Researcher: The target is a DUF721 domain-containing protein from Candidatus Kerfeldbacteria: MTIQKIGNLLEGAIKRAGIQQKLTAAQIIQDFKNIAVETWGRQVLERVKPRYLRGGVLTIQVKDSVYAAELKLKEKKIVKIINSKYNKAAIKSLRFQIR

The starting antibody Fv, numbered sequentially along each chain, is: VH: QVQLPESGPRLVKPSETLSLTCSVSGESINSSAYFWTWIRQHPGKGLEWIGNIYYNGITDYSPSLKTRLTISIDTSKNQFYLRLNSATAADTAVYYCARIPFFFLKRGSDELLDHVWGQGTTVTVSS VL: DIVMTQSPLSLPVTPGEPASISCRSSQSSDSDYEFEELDWYLQKPGQSPQLLIYLVSNRASGVPDRFSGSGSGTYFTLKISRVEAEDVGVYYCMQELDDTKTFGQGTKVEIK

Predicted starting complex, target first:
């Protein structure tokens, strides 16, 4: 196996790992949306928008402080529920940005 | 209309397992909007929370009961269950199942999600 | 374990007069949040408990405005501005901390 072939295989593995992280993050965002929609109805997604997962922190944009307060009250439970679908601590915490 | 009838043996011998079923009717138990909860009321005393289960099987247990306690859910039967091992006279109570909303505040609708309780079933632990 | 202590445990009342029930937690919340998980339940004679007040001060659906809740930290109060005959029963406070729910002992409200 040449050095060039090893480099090509490594590049492919890095690309697949990056795609898998994006798919996992997208699924986690959808899991959060499902919890919110089941409780507050579909319209809640106009006021509560999960934006991205970075370093185990799910960042959620929230239109007003009432939603942020209730989500903070249930943060540990939400994290536990979402992580139950993954064999690891996919989320460590939630972070809220109020617009 | 949602109803949560409790069922199971009314008399349990000491050291045996207390087992109850909550049968959910009028909606699916397979919902991320609610916790499915067991609460008991001792004779002449107040309410005691036992534990709850989420539709995906995640549980929270009362610390005082945790070592003897199992709560489980079967979404295909629309039921959840209470199992309390090594029963003693202190476990004599009226047992309620309940549906408790995950969130209290409702912003996408004008209605608060309802707390729903079963009618309660009396279990006596005695020889 | 958290202990929730209610006072009084028995409250005889005359219809039309005010009533007040207190609930004290053995542990205060560490939260900087505006909301605390402190609820009030009413169990009328022969009935299952029903939610009365949630998050300290919010009335549940269908609860008359004569009921109000207040408090923070370790001390909470339920007030009935004018007691009616239908208000008899046992009142419980309940607090959730660290995924554990704890009820107070109950306050029996009855007509004198």
């Amino acid at each position: 196996m040449t050095i060039q072939k090893i480099g090509n295989l490594l590049e492919g593995a890095i690309k697949r790992a990056g795609i898998q992280q994006k798919l996992t993050a997208a699924q986690i965002i959808q899991d959060f949306k499902n919890i919110a929609v089941e409780t507050w109805g579909r319209q809640v997604l106009e006021r509560v928008k999960p934006r991205y997962l970075r370093g185990g922190v799910l960042t959620i944009q929230v239109k007003d402080s009432v939603y942020a307060a209730e989500l903070k009250l249930k943060e540990k439970k939400i994290v536990k529920i979402i992580n139950s679908k993954y064999n690891k601590a996919a989320i460590k915490s939630l972070r809220f940005q109020i617009r | 209309q949602v109803q949560l009838p409790e069922s199971g043996p009314r008399l349990v011998k000491p050291s045996e397992t207390l087992s109850l079923t909550c049968s959910v009717s009028g909606e699916s138990i397979n919902s991320s909007a609610y916790f499915w909860t067991w609460i008991r009321q001792h004779p002449g005393k107040g309410l005691e929370w036992i534990g709850n289960i989420y539709y995906n099987g995640i549980t929270d247990y009362s610390p005082s009961l945790k070592t003897r306690l199992t709560i489980s859910i079967d979404t295909s039967k629309n039921q959840f269950y209470l199992r309390l091992n090594s029963a003693t006279a202190a476990d004599t109570a009226v047992y309620y199942c309940a549906r408790i909303p995950f969130f209290f505040l409702k912003r996408g609708s004008d209605e608060l999600l309802d707390h729903v309780w079963g009618q309660g079933t009396t279990v006596t632990v005695s020889s | 374990d958290i202990v929730m202590t209610q006072s009084p445990l028995s409250l005889p009342v005359t219809p039309g007069e005010p009533a007040s029930i207190s609930c004290r937690s053995s542990q205060s919340s560490d939260s900087d949040y505006e909301f605390e998980e402190l609820d009030w339940y009413l169990q009328k004679p022969g009935q299952s408990p029903q939610l009365l007040i949630y998050l300290v001060s919010n009335r549940a659906s269908g609860v008359p405005d004569r009921f109000s809740g207040s408090g923070s930290g370790t001390y909470f109060t339920l007030k009935i501005s004018r007691v009616e005959a239908e208000d008899v029963g046992v009142y419980y406070c309940m607090q959730e901390l660290d995924d554990t729910k704890t009820f107070g002992q109950g306050t029996k409200v009855e007509i004198k």

Modeller: Every structure and binding outcome discussed here is computed, not measured.

Researcher: Would VH Ser32→Tyr be preferred over the starting design?

Modeller: No, neither is predicted to bind better. In CDR-H1, serine rests against target Glu38. The larger tyrosine also reaches Asn34 and Ile35 and adds a backbone hydrogen bond to Glu38, to no evident benefit. The start remains the running best.

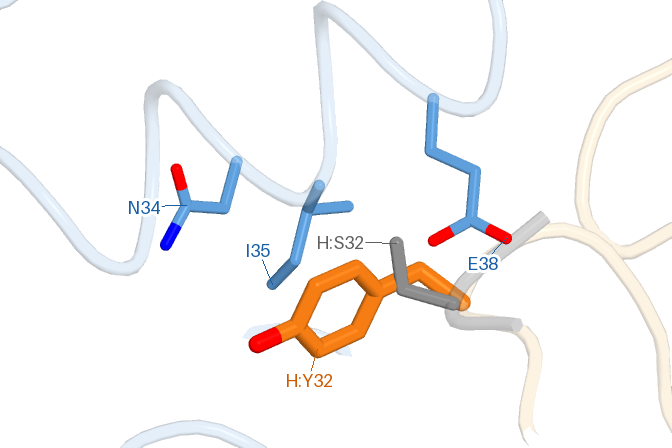
VH Ser32→Tyr beside target Asn34, Ile35 and Glu38, with the old side chain gray, the new orange and target residues blue. Throughout, dashed lines are the polar contacts of just the one model drawn; the text follows the consensus of the predictions, so the two can differ.

Researcher: Is VH Asn56→Lys + VH Ile58→Met an upgrade?

Modeller: No, more of a predicted sidegrade. In CDR-H2, lysine gives up a hydrogen bond to target Ser84 and sits near the like-charged Lys85. Methionine keeps target Lys80 and Ile81 but loses Ser84. Gains elsewhere, including a salt bridge from VL Asp99 to target Lys80, may compensate.

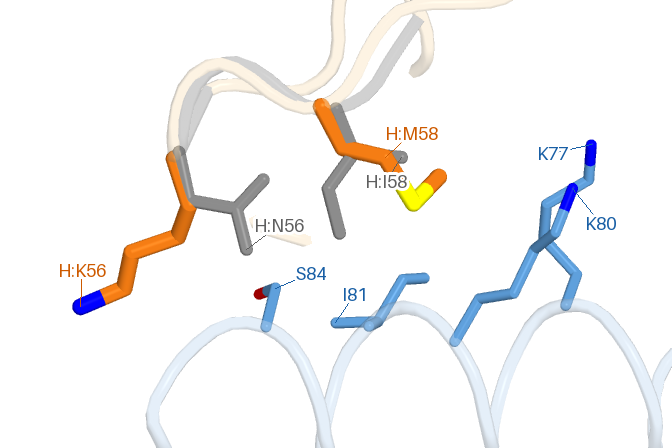
VH Asn56→Lys + VH Ile58→Met near target Lys80, Ile81 and Ser84.

Researcher: Does VH Ala33→Asn + VH Arg107→Ile weaken binding?

Modeller: Yes, it is predicted to. The alanine lies against target Glu38, and the CDR-H3 arginine against target Tyr67. The variant cannot be placed reliably, so neither mutation can be singled out.

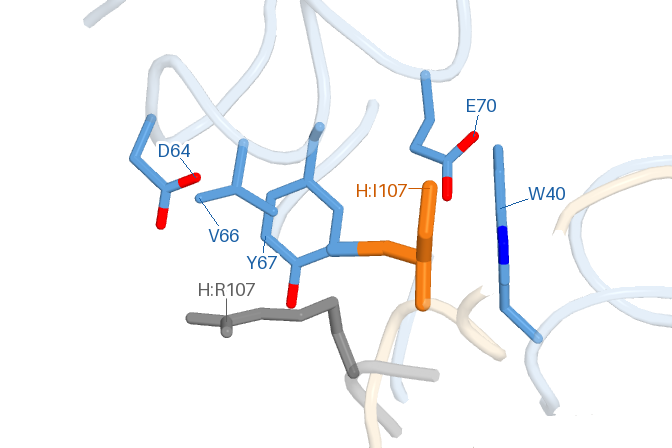
VH Arg107→Ile near target Trp40, Val66 and Tyr67.

Researcher: Judge VH Phe102→Ile: does binding drop?

Modeller: No, predicted binding holds steady. This CDR-H3 ring touches target Lys74, Lys77, Ile78 and Ile81, whereas isoleucine shows only a backbone hydrogen bond to Lys74. The contacts don't explain why that loss is tolerated.

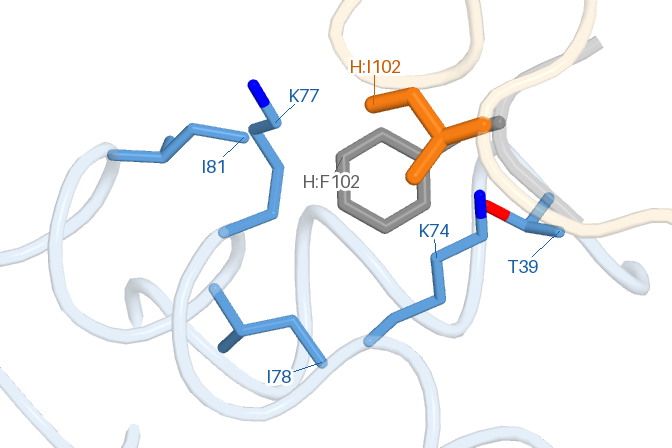
VH Phe102→Ile among target Lys74, Lys77, Ile78 and Ile81.

Researcher: Would VH Phe103→Gln + VL Asp98→Tyr be preferred over the running best?

Modeller: No, the running best is expected to bind better. VH Phe103 nestles among target Ile35, Thr39, Trp40, Glu70, Leu71, Lys74 and Ile78, while VL Asp98 only grazes target Lys76. The variant's placement is uncertain. Polar glutamine probably suits that largely hydrophobic pocket poorly, though its effect isn't isolated.

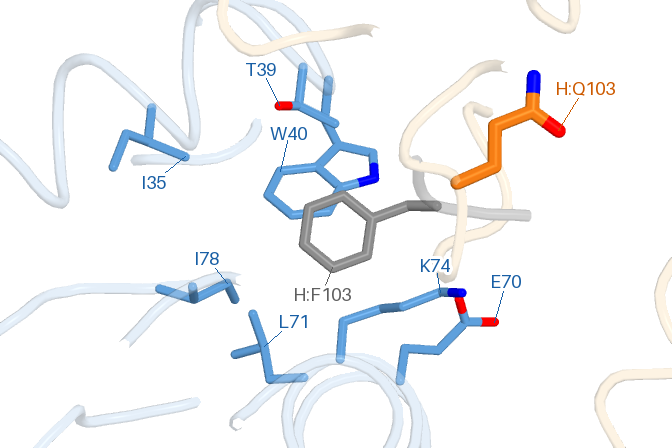
VH Phe103→Gln among target Ile35, Trp40, Leu71 and Ile78.

Researcher: Is VH Phe103→Tyr + VH Phe104→Met + VL Phe35→Asn an upgrade?

Modeller: No, a predicted downgrade, with no dependable pose. Besides the pocket ring, it changes VH Phe104, whose backbone bonds to target Glu70, and VL Phe35, which touches target Ala69. Any of the three could contribute.

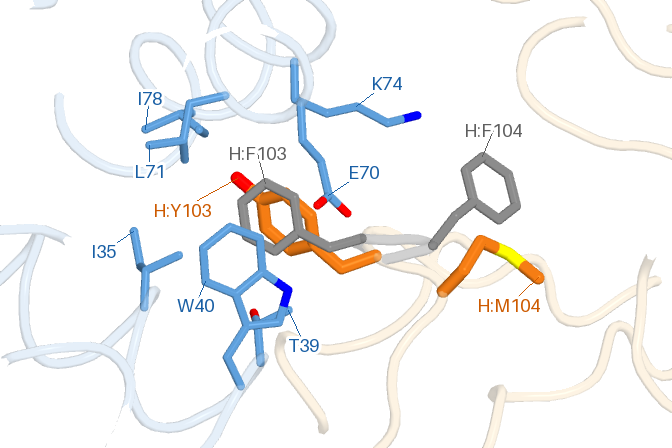
VH Phe103→Tyr + VH Phe104→Met near target Trp40, Glu70 and Leu71.

Researcher: Does VH Phe103→Tyr alone weaken binding?

Modeller: Yes, in the prediction it does. One added hydroxyl leaves the complex without a trustworthy arrangement. I infer that the pocket around the phenylalanine lacks either room or a hydrogen-bond partner for that group.

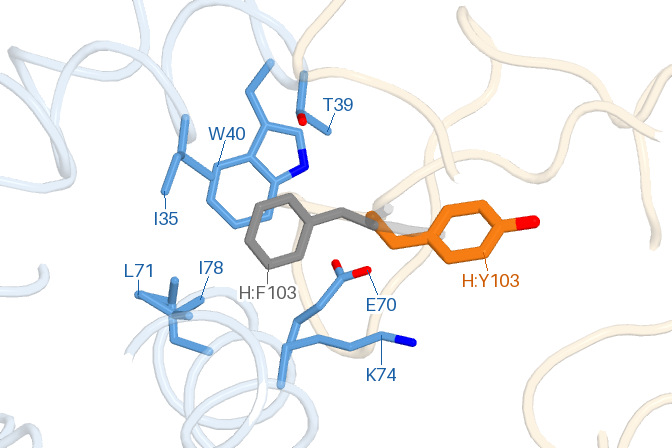
VH Phe103→Tyr laid onto the earlier design's pose, near target Ile35, Trp40 and Leu71.

Researcher: Judge VH Arg107→Lys: does binding drop?

Modeller: No, modelled binding holds steady. The positive charge stays, contact shifts from target Tyr67 to Trp40, and VL Asp98 gains a salt bridge to target Lys76. Arginine itself seems dispensable.

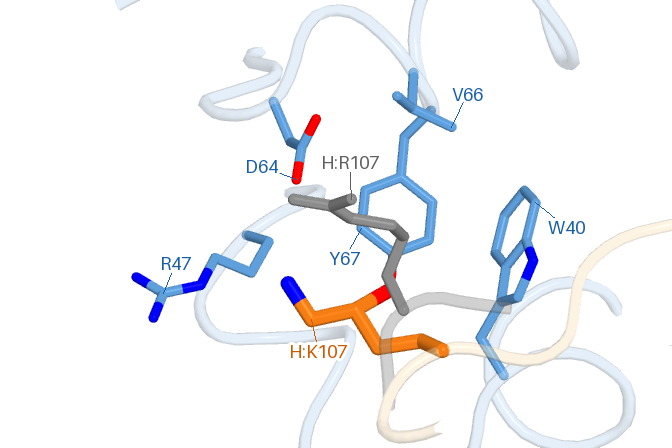
VH Arg107→Lys near target Trp40 and Tyr67.

Researcher: Would VH Phe102→Val + VH Leu105→Asn be preferred for engaging the target?

Modeller: No, the predictions favor the running best. There, VH Leu105 touches target Val66 and Glu70, and its backbone bonds to Trp40 and Glu70. The variant has no reliable pose. Since isoleucine is tolerated at VH 102, suspicion leans toward the polar asparagine, but valine may simply be too small.

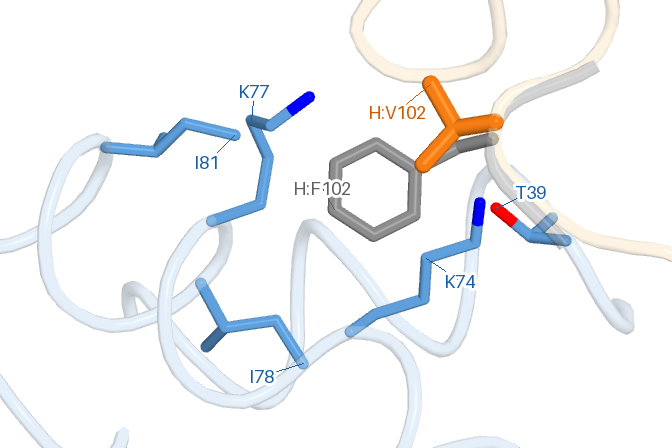
VH Phe102→Val laid onto the earlier design's pose, near target Lys74, Ile78 and Ile81.

Researcher: Is VH Phe35→His + VH Leu105→Lys an upgrade?

Modeller: No, a computed downgrade, and the new contacts are uncertain. Histidine may cover the hydrocarbon stem of target Lys77 less well than phenylalanine does, and lysine puts charge where leucine meets target Val66. Either could hurt.

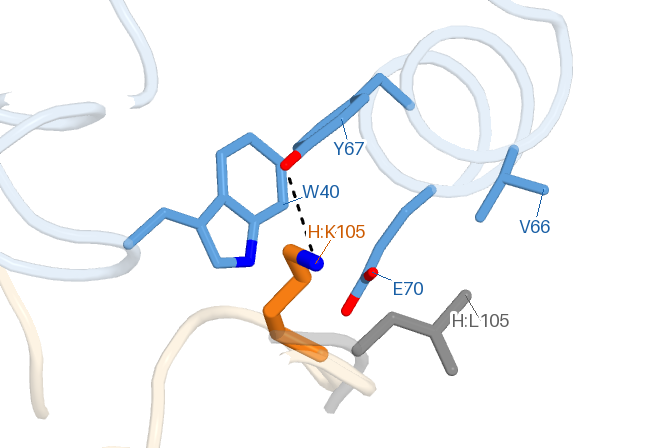
VH Leu105→Lys near target Trp40, Val66 and Glu70.

Researcher: Does VH Tyr54→Arg + VH Asn56→Asp + VL Asp98→His weaken binding?

Modeller: Yes, as modelled. VH Tyr54 leans on target Ile81, VH Asn56 bonds to target Ser84, and VL Asp98 is peripheral. Charges may suit those two uncharged contacts poorly, but without a credible pose that remains a guess.

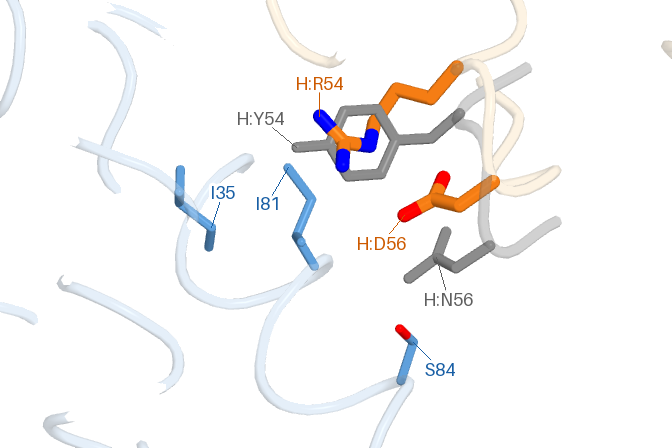
VH Tyr54→Arg + VH Asn56→Asp near target Ile35, Ile81 and Ser84.

Researcher: Judge VH Ser31→Thr + VH Asp60→Glu + VH Arg107→Ser: does binding drop?

Modeller: No, predicted binding climbs, and all three enter the running best. Threonine keeps the hydrogen bond to target Glu38, and the longer glutamate keeps the salt bridges to target Lys77 and Lys80. Where arginine rested on target Tyr67, the small serine hydrogen-bonds to it and touches Trp40. VL Asp99 also gains a bridge to target Lys80. The credit belongs to the set.

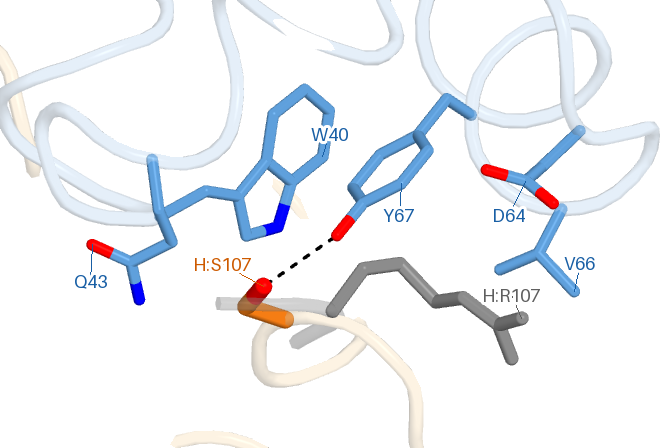
VH Arg107→Ser near target Trp40, Gln43 and Tyr67.

Researcher: Would VH Ser32→Ile + VH Phe103→Ile be preferred over this running best?

Modeller: No, the running best is predicted to bind far better, and the variant finds no convincing placement. VH 32, beside target Glu38, tolerates bulky tyrosine, so losing the pocket ring is the likelier cause. Hydrophobicity without the flat shape may not suffice.

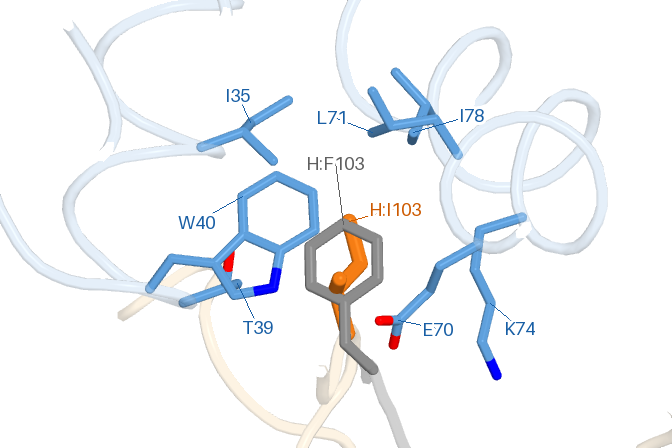
VH Phe103→Ile among target Ile35, Trp40, Leu71 and Ile78.

Researcher: Is VH Ile58→Val + VL Tyr33→Asn an upgrade?

Modeller: Yes, a large predicted upgrade, and both carry forward. Valine keeps target Lys80 but leaves Ser84. In CDR-L1, asparagine meets target Leu73, where tyrosine had no consistent partner. VH Asn56 gains a hydrogen bond to the backbone of target Ile81, while VH Phe35 loses target Lys77. Smaller side chains may let the surfaces settle together, though neither mutation is tried alone.

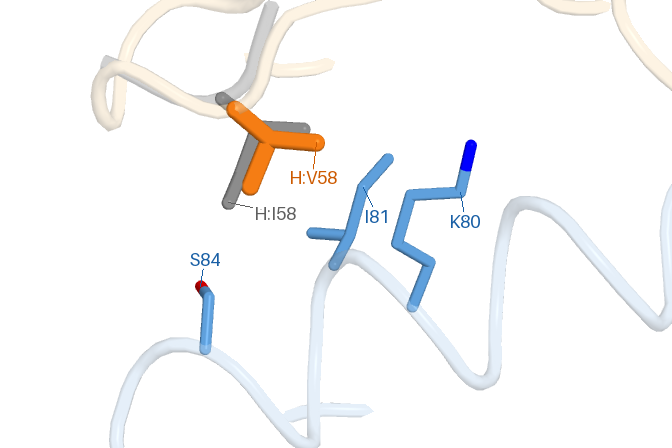
VH Ile58→Val near target Lys80, Ile81 and Ser84.

Researcher: Does VH Ser32→Asn + VH Glu60→Leu + VL Asp32→Tyr weaken binding?

Modeller: Yes, predicted binding falls sharply, leaving the pose unresolved. The serine touches target Ile35 and Glu38, and the aspartate only brushes target Lys72. Leucine cannot replace glutamate's salt bridges to target Lys77 and Lys80, which is a plausible but unproven cause.

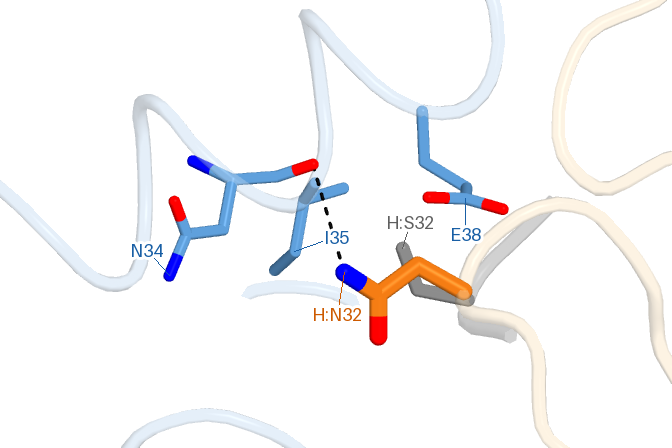
VH Ser32→Asn beside target Asn34, Ile35 and Glu38.

Researcher: Judge VL Phe35→Pro: does binding drop?

Modeller: No, it climbs in the prediction, and proline joins the running best. Contact moves from target Ala69 to Leu73, which VH Phe104 now touches too. VH Phe35 regains target Lys77, and the VH Leu105 backbone bonds to target Trp40. Losses include the VL Glu37 salt bridge to target Lys74 and the VH Asn56 bond to target Ile81. Proline's rigid ring may shape CDR-L1 for a better nonpolar fit.

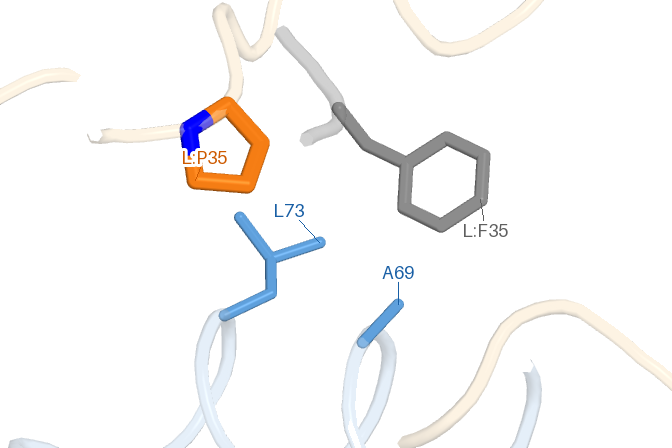
VL Phe35→Pro beside target Ala69 and Leu73.

Researcher: Would VH Phe102→Leu + VH Leu105→Ile be preferred over the running best?

Modeller: No, the running best is expected to bind far better. The new leucine still touches target Lys74 and Lys77 but loses Ile78, Ile81 and the backbone bond to Lys74. The isoleucine preserves the backbone bonds to target Trp40 and Glu70, though VH Ser107 loses its bond to the Trp40 backbone. Since VH Phe102→Ile sheds packing harmlessly in the starting design, lost packing alone doesn't explain so large a drop.

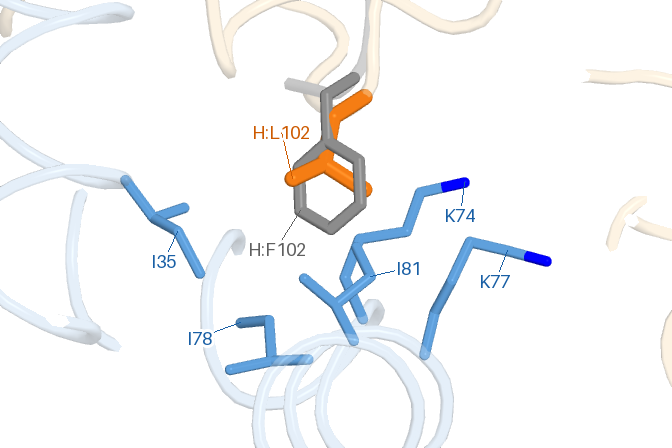
VH Phe102→Leu among target Lys74, Lys77, Ile78 and Ile81.

Researcher: Is VH Phe35→Trp + VH Phe103→Ala + VH Leu105→Thr an upgrade?

Modeller: No, a steep predicted downgrade, with no reliable geometry. Alanine would leave the pocket mostly empty, tryptophan may crowd target Lys77, and branched threonine might disturb the backbone bonds to target Trp40 and Glu70. Their effects can't be separated.

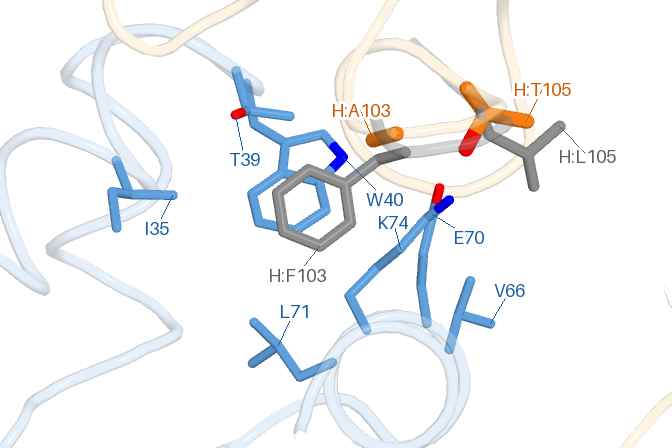
VH Phe103→Ala + VH Leu105→Thr near target Trp40, Val66, Glu70 and Leu71.

Researcher: Which design is best overall?

Modeller: The one carrying VH Ser31→Thr + VH Ile58→Val + VH Asp60→Glu + VH Arg107→Ser + VL Tyr33→Asn + VL Phe35→Pro. Its interface is confidently modelled, and it is predicted to bind far better than the start: VH: QVQLPESGPRLVKPSETLSLTCSVSGESINTSAYFWTWIRQHPGKGLEWIGNIYYNGVTEYSPSLKTRLTISIDTSKNQFYLRLNSATAADTAVYYCARIPFFFLKSGSDELLDHVWGQGTTVTVSS VL: DIVMTQSPLSLPVTPGEPASISCRSSQSSDSDNEPEELDWYLQKPGQSPQLLIYLVSNRASGVPDRFSGSGSGTYFTLKISRVEAEDVGVYYCMQELDDTKTFGQGTKVEIK

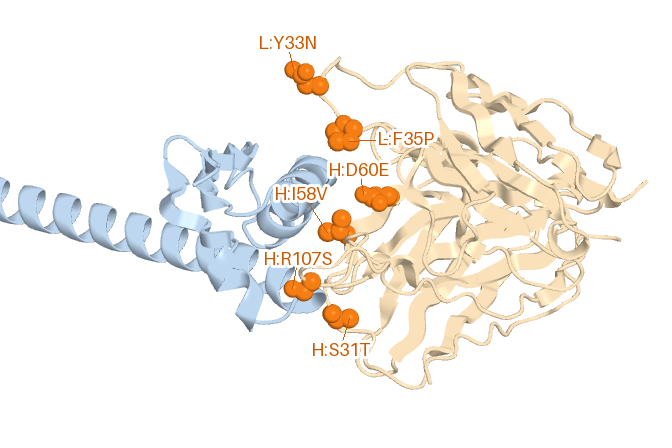
The final complex, target pale blue and binder pale orange, with side chains that differ from the start as orange spheres.

Researcher: What does this target want from a binder?

Modeller: The predictions favor a hydrophobic CDR-H3 against its helices, centered on phenylalanine at VH 103 among target Ile35, Trp40 and Leu71. Leucine is favored at VH 105, whose backbone bonds to target Trp40 and Glu70. Every variant replacing either fares worse, although only VH Phe103→Tyr is isolated. VH 102 accepts phenylalanine or isoleucine.

Around that core, they favor acidic side chains at VH 60, VL 96 and VL 99 facing the target's Lys77 and Lys80 patch, and small hydrogen-bonding residues at VH 31, 56 and 107 for target Glu38, Ser84 and Tyr67. Proline at VL 35 suits target Leu73, and the smaller VH Val58 and VL Asn33 help as a pair.

They argue against polar or smaller groups in the pocket and, less certainly, against removing the acid at VH 60 or introducing charges at VH 54 and 56 together. Extra contact alone, as with tyrosine at VH 32, brings no predicted gain.